# Changing a minibinder against a MarR-family regulator

The target is a DNA-binding transcriptional regulator of the MarR family, from Bacteroidota.

Target sequence: MQPSATEDFSELGRELSDATILMHEAIARSAGLTGVDHKYLSLILRQGPLTAGELSNHTGLTTGAVTAMIDRLEAQQLVSREFDKTDRRKVLIVANKAKAKKLFERSNQRLKTEVEKLISTYSKKDVQLIAGYLRASVGIMKAFTNELNNNAK

The starting design was a 73-residue minibinder with two helices joined by an acidic loop.

Starting sequence: GDDDDDGGMSFADFMQDMMDELEDLMDALEEALERAEENGGDDDDDDDEIMDLLTQIFFKMNAAMFYMMSMMA

Predicted structure:
Amino acid sequence: MQPSATEDFSELGRELSDATILMHEAIARSAGLTGVDHKYLSLILRQGPLTAGELSNHTGLTTGAVTAMIDRLEAQQLVSREFDKTDRRKVLIVANKAKAKKLFERSNQRLKTEVEKLISTYSKKDVQLIAGYLRASVGIMKAFTNELNNNAK
Amino acid sequence: GDDDDDGGMSFADFMQDMMDELEDLMDALEEALERAEENGGDDDDDDDEIMDLLTQIFFKMNAAMFYMMSMMA
């Protein structure tokens, strides 16, 4: 069912991207976070424990901006500062994985239910076609990203 | 080792990691689909695995899109 011309595919991609951004920001706000804080909590969850200096290096934010972000996340008990026992000047930022999981659990479960409902409307043959498209799309994005990074100074 | 020359390196590393995980999920999905086909397509455990993988792919793709678009704004 096409409501307009065949170029609707490009517009659908833009609409999906817009919806994705808005949804993630809304999920973050429901948890009392900005989208930026949520993004960097995700970084700490995946690559932590990290120092503030390592976070500044990974994010490009100044050390002061990183400290303010850590303070906000710590106030919500999503991260903690832990001292390295062998070097007390070294402070590690450690994500509270259990608290983060619980914080987003309701939103994630509600979304998962709707996604499963959608997926159940497709045959395994259709799933193979969709998966093929997604894999090819990821490949294009990775190749283009590498090209742009090699051309960046 | 990725610290030497540009301010986008931590973002690029994060995105690459997310894309690598997505590819791993797609590999697992392809294997699960092959197993389901070999089993005649009538195994509830195969169907549950495929559903779980597709759901994970949806969430990972959505997260990757969010980070990519929010940094390119």

The site lay on the target's helices, mixing nonpolar residues such as Val115, Ile119 and Leu134 with basic ones such as Arg46, Lys124 and Arg135. All structures and binding effects here were predicted by computer, not measured at the bench. Each variant was built from and compared with the working design, the best one up to that point.

## Tryptophan in place of Phe66

Tryptophan in place of Phe66 probably made a better binder. On the binder's second helix, phenylalanine had rested against the target's Ile21 and His24. Tryptophan left Ile21, kept His24 and reached His38, Lys39 and Ser42, so its larger ring seemed to cover this polar patch more fully. The change was carried forward.

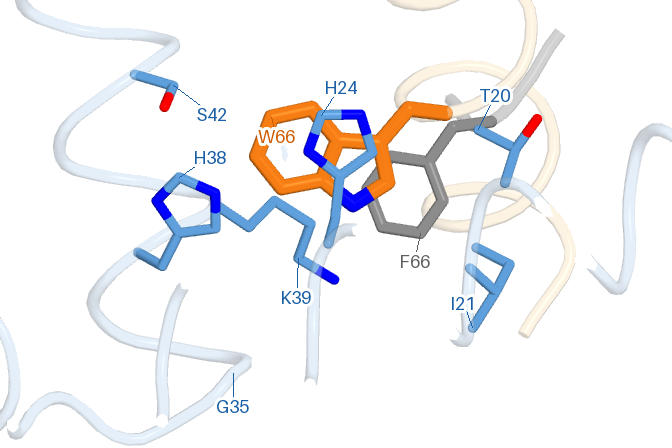
Tryptophan (orange) in place of Phe66 (gray), with target residues in blue, including Ile21, His24, His38, Lys39 and Ser42. Dashes in these pictures mark polar contacts in a single prediction; the discussion ignores those that don't recur across predictions.

## Glutamate in place of Ala63

Applied to the working design, glutamate in place of Ala63 was predicted to be binding-neutral. Both residues only grazed the target's Arg46, so the new charge formed no salt bridge. A backbone hydrogen bond appeared between the binder's Gly41 and the target's Lys124, without evident benefit. Alanine stayed.

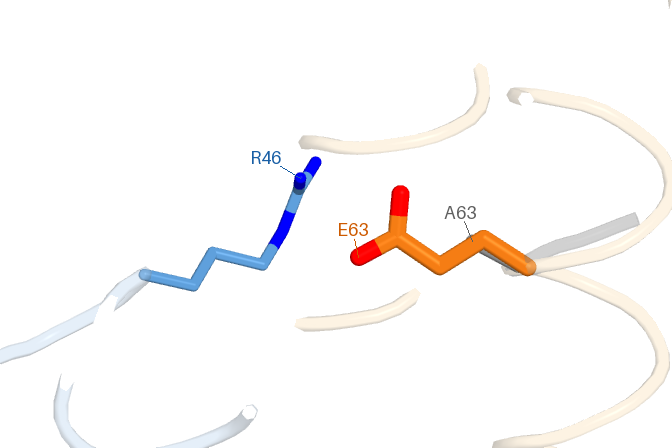
Glutamate in place of Ala63, with the target's Arg46.

## Phenylalanine in place of Met51

The variant with phenylalanine in place of Met51 was expected to bind less tightly. Methionine, on the second helix, had lain across the target's Glu116, Ile119 and Ser120, whereas the rigid ring touched only Ile119, suggesting a poorer fit. The binder's Glu23 and Ile50 also lost packing, although the Gly41 hydrogen bond appeared again. Methionine stayed.

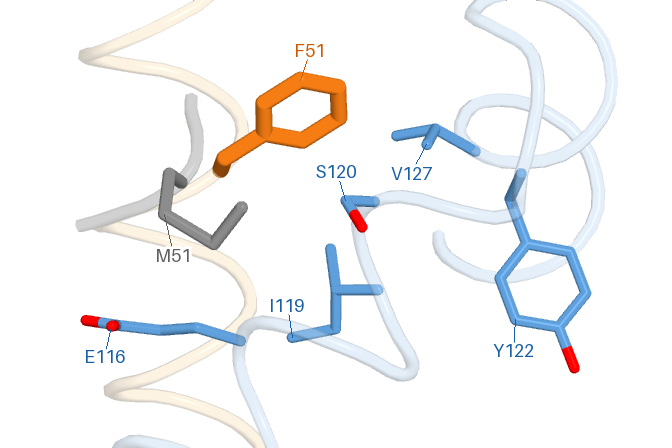
Phenylalanine in place of Met51, with the target's Glu116, Ile119 and Ser120.

## Leucine in place of Phe58

With leucine in place of Phe58, the target was predicted to find the binder a much looser partner. Phenylalanine had met the target's Val115 from the middle of the second helix. The variant could not be placed reliably, leaving no new contacts to inspect, but leucine may have been too small for this nonpolar spot. It was dropped.

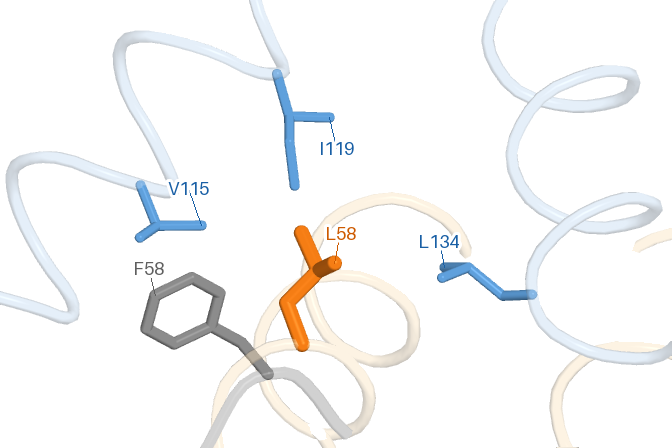
Leucine in place of Phe58, with the target's Val115, Ile119 and Leu134.

## Isoleucine in place of Met19, arginine in place of Met51

Isoleucine in place of Met19 with arginine in place of Met51 probably made a worse binder. On the first helix, position 19 traded the target's Val138 for Lys142. Arginine kept the target's Ile119 and Ser120 but, despite its charge, lost Glu116, which the binder's Thr55 picked up. Glu23 and Ile50 of the binder again lost packing, hinting at a cost shared with phenylalanine at 51, though isoleucine may have contributed. Neither change was kept.

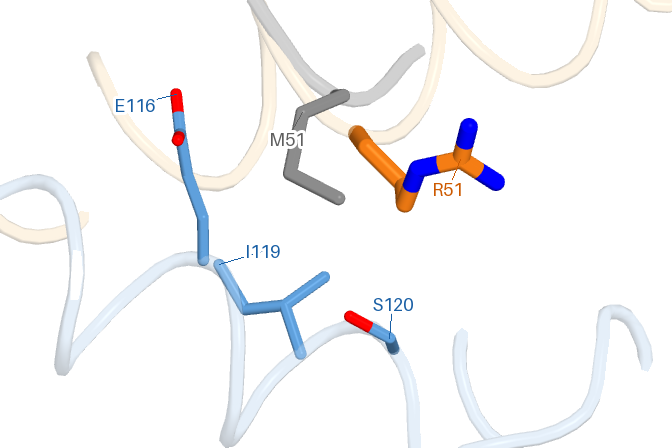
Arginine in place of Met51, with the target's Glu116, Ile119 and Ser120.

## Asparagine in place of Gly41, leucine in place of Phe58

Together, asparagine in place of Gly41 and leucine in place of Phe58 were predicted to disfavor binding strongly. The loop glycine had only brushed the target's Lys124, and the variant had no dependable bound structure. Leucine had caused a similar collapse alone, so little could be learned about asparagine. Both were discarded.

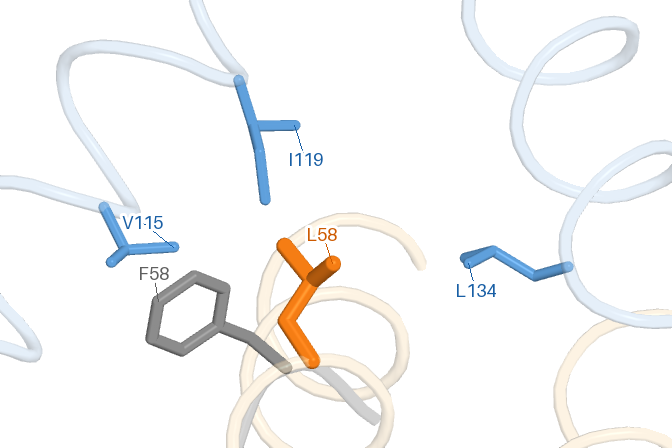
Leucine in place of Phe58, with the target's Val115, Ile119 and Leu134.

## Tyrosine in place of Asp47, phenylalanine in place of Trp66

The variant with tyrosine in place of Asp47 and phenylalanine in place of Trp66 was expected to bind far less tightly. It removed both the aspartate paired with the target's Lys124 and the tryptophan covering His38 and Lys39, and no trustworthy placement emerged. The starting design had docked with Phe66, which suggested that the bulky tyrosine added harm of its own. Neither change survived.

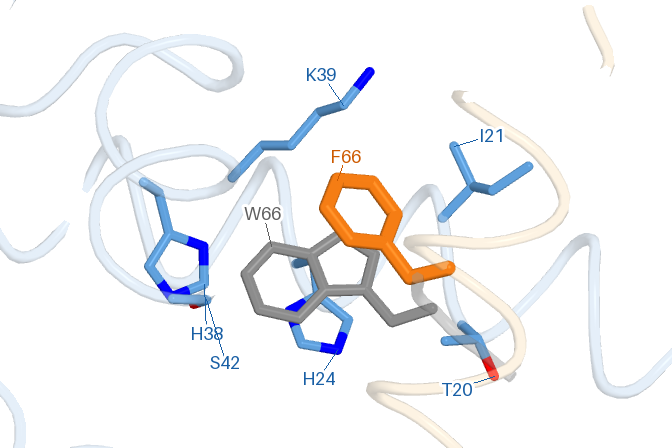
Phenylalanine in place of Trp66, with the target's Ile21, His24, His38, Lys39 and Ser42.

## Glutamine in place of Leu54

Glutamine in place of Leu54 gave the target a much looser predicted partner. Leucine, on the second helix, had nestled against the target's Ile119 and Val127, and the variant's binding position was uncertain. Burying a polar amide against side chains that cannot form hydrogen bonds was a likely cause. Leucine stayed.

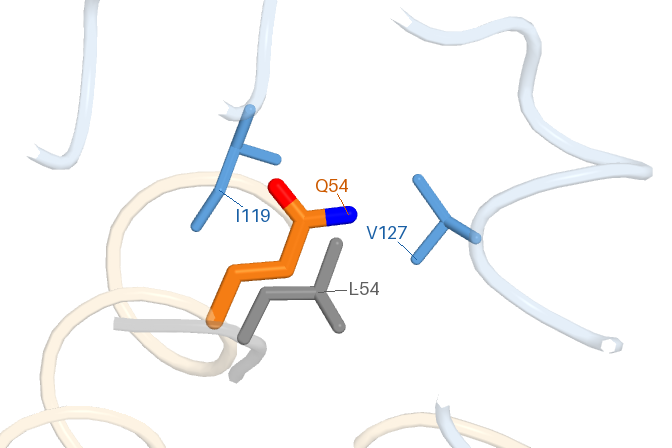
Glutamine in place of Leu54, with the target's Ile119 and Val127.

## Leucine in place of Met26, histidine in place of Met69

Leucine in place of Met26 with histidine in place of Met69 probably made a better binder. On the first helix, leucine kept the target's Leu134 and Arg135 and added Ala131. Histidine, near the binder's C-terminus, kept the target's Ile21 but lost Ser17. Snugger packing by leucine was a plausible explanation, though neither change was tested alone. Both were carried forward.

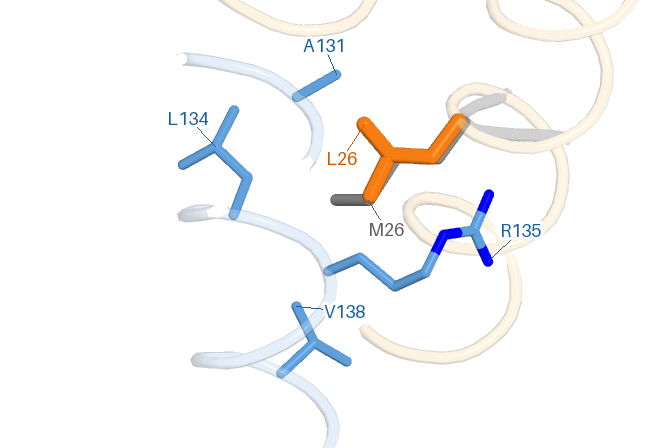
Leucine in place of Met26, with the target's Ala131, Leu134 and Arg135.

## Valine in place of Thr55, tryptophan in place of Phe58

Applied together, valine in place of Thr55 and tryptophan in place of Phe58 were predicted to favor binding. Valine leaned on the target's Lys112 as threonine had, with a methyl replacing the hydroxyl. Tryptophan kept the target's Val115 and reached Leu111, while the binder's Met19 gained the target's Met141. Given leucine's earlier result, position 58 seemed to reward a large ring, although valine may have shared the credit. Both joined the working design.

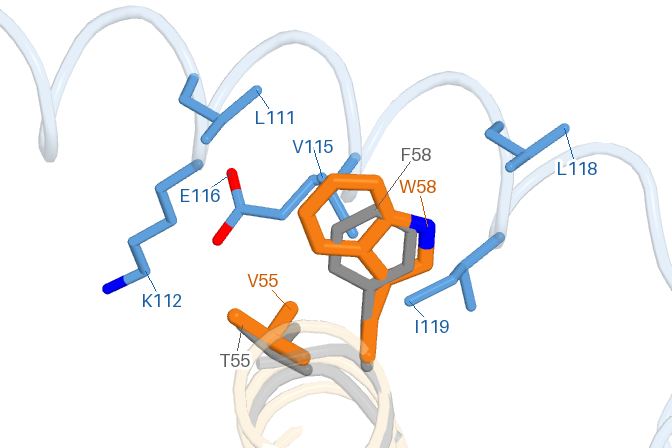
Valine in place of Thr55 and tryptophan in place of Phe58, with the target's Leu111, Lys112 and Val115.

## Alanine in place of Ser10, tryptophan in place of Tyr67

The variant with alanine in place of Ser10 and tryptophan in place of Tyr67 was expected to bind about as well as the working design. Position 10 remained at the fringe of the target's His58. Tryptophan kept the target's Lys39 and added Leu43, but the binder's Met19 lost the target's Met141, perhaps cancelling any gain. Neither change was adopted.

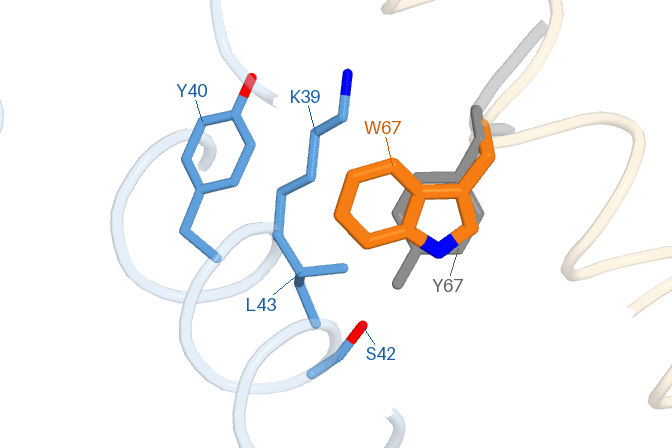
Tryptophan in place of Tyr67, with the target's Lys39 and Leu43.

## Valine in place of Leu26, glutamine in place of Glu30

With valine in place of Leu26 and glutamine in place of Glu30, the target was predicted to find an essentially unchanged partner. The shorter valine lost the target's Ala131, which glutamine took over, possibly compensating. Glutamine also replaced the salt bridge to the target's Arg135 with a hydrogen bond, and the binder's Met19 slipped off the target's Val138. The working design stood.

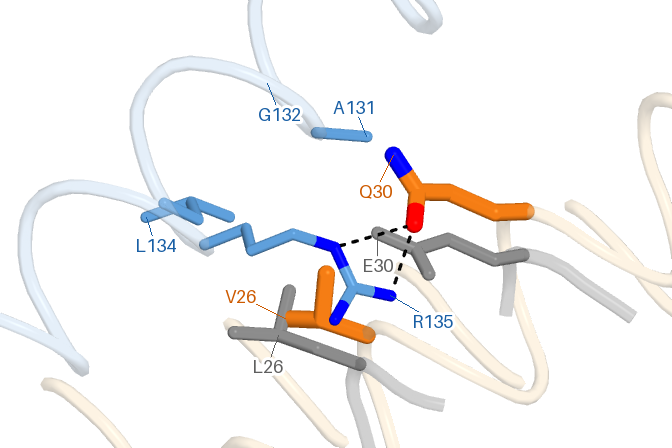
Valine in place of Leu26 and glutamine in place of Glu30, with the target's Ala131, Leu134 and Arg135.

## Aspartate in place of Ala36, serine in place of His69

Aspartate in place of Ala36 with serine in place of His69 was probably neutral for binding. Aspartate added a salt bridge to the target's Lys124, while the binder's Ile50 lost contact with that lysine. Serine still touched the target's Ile21, and the binder's Trp66 gained the target's Thr20. The new charge pair may have been worth little in competition with water. Neither change was kept.

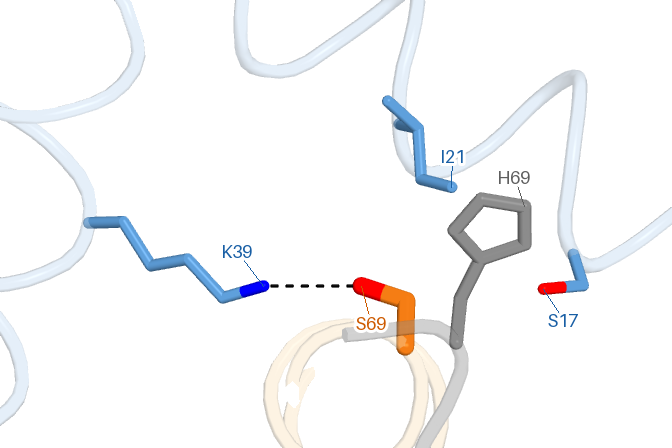
Serine in place of His69, with the target's Ser17, Ile21 and Lys39.

## Proline in place of Leu22, tyrosine in place of Asp27

Proline in place of Leu22 and tyrosine in place of Asp27 were together predicted to disfavor binding. Proline gave up the target's Val138, and tyrosine lay against Arg135 without aspartate's salt bridge. The binder's Phe14 and Met19 also lost packing, though Glu30 gained some. Proline lacks a backbone amide hydrogen and may have distorted the first helix, but its effect was not isolated. Both were dropped.

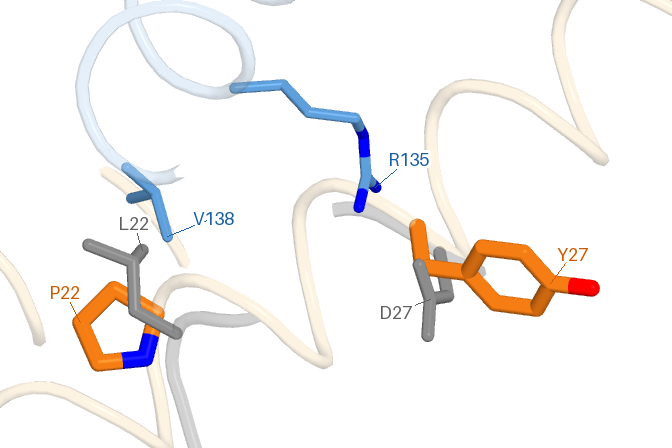
Proline in place of Leu22 and tyrosine in place of Asp27, with the target's Arg135 and Val138.

## Isoleucine in place of Phe14, proline in place of Asp42

The variant with isoleucine in place of Phe14 and proline in place of Asp42 was expected to bind about equally well. Isoleucine kept the target's Gln47 but lost Leu43 and Arg46, suggesting that this end of the first helix contributed modestly. Position 42, in the loop, had no lasting target contact either way. Neither change was adopted.

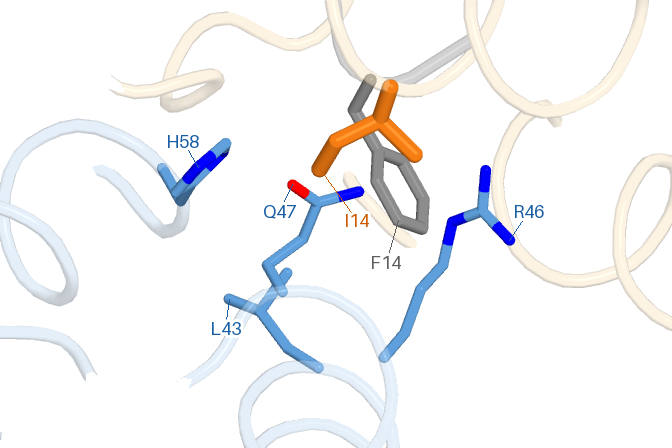
Isoleucine in place of Phe14, with the target's Leu43, Arg46 and Gln47.

## Glutamate in place of Asp47, leucine in place of Ile57

Given glutamate in place of Asp47 and leucine in place of Ile57, the target was predicted to find much the same partner. Glutamate lost the salt bridge to the target's Lys124, and the binder's Ile50 left that lysine too, while leucine settled more closely on the target's Leu134. The bridge thus looked dispensable here, so its loss alone probably did not explain the earlier Tyr47 result. The working design stood.

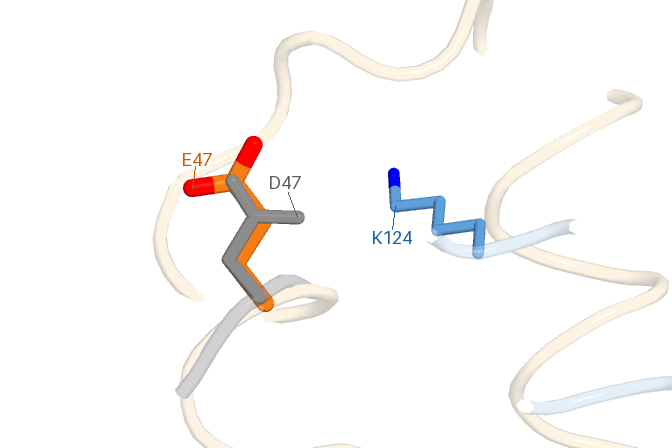
Glutamate in place of Asp47, with the target's Lys124.

## Histidine in place of Gln16, glutamine in place of Glu21

Histidine in place of Gln16 with glutamine in place of Glu21 probably left binding about the same. Histidine made firmer contact with the target's Lys142, while glutamine lost the salt bridge to Arg46. The binder's Tyr67 replaced its Met18 against that arginine, so gains and losses may have balanced. Neither change was kept.

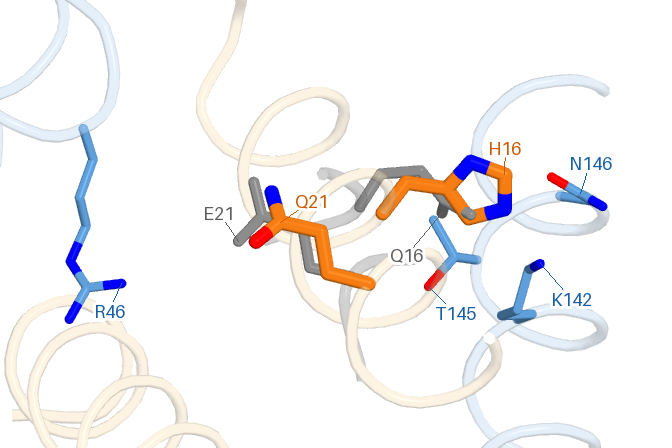
Histidine in place of Gln16 and glutamine in place of Glu21, with the target's Arg46 and Lys142.

## The final design

The best design carried Leu26, Val55, Trp58, Trp66 and His69. It was predicted to bind far better than the starting design, with a confidently modelled interface.

Final sequence: GDDDDDGGMSFADFMQDMMDELEDLLDALEEALERAEENGGDDDDDDDEIMDLLVQIWFKMNAAMWYMHSMMA

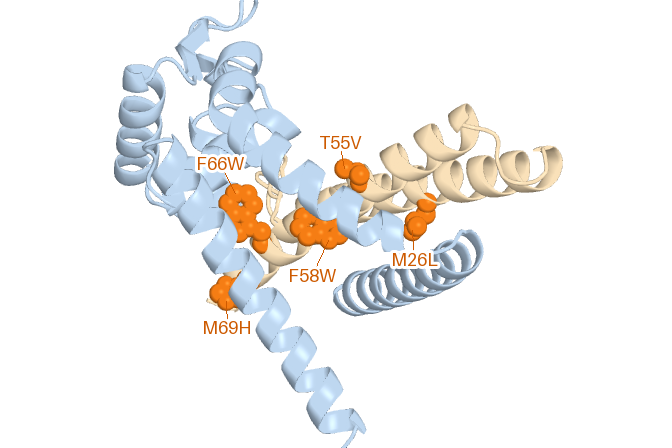
The final complex, with the target in pale blue, the binder in pale orange and side chains that differ from the start as orange spheres.

## What this target wants from a binder

The predictions favored a second helix that carried the interface with well-fitted, bulky side chains: a nonpolar leucine at 54 against the target's Ile119 and Val127, a large aromatic at 58 against Leu111 and Val115, and tryptophan at 66 across His24, His38, Lys39 and Ser42. Flexible methionine suited position 51, beside the target's Glu116 and Ile119.

On the first helix, the favored design set Met19, Leu22 and Leu26 along the target's surface from Ala131 to Met141, with acidic residues facing Arg135 and Lys142. Individual salt bridges from binder positions 21, 30, 36 and 47 seemed to matter less than central packing, though each was altered alongside another change.

The predictions argued against glutamine at 54, leucine at 58 and phenylalanine at 51. With less certainty, because they came in pairs, they also disfavored arginine at 51, tyrosine at 47 and proline within the first helix.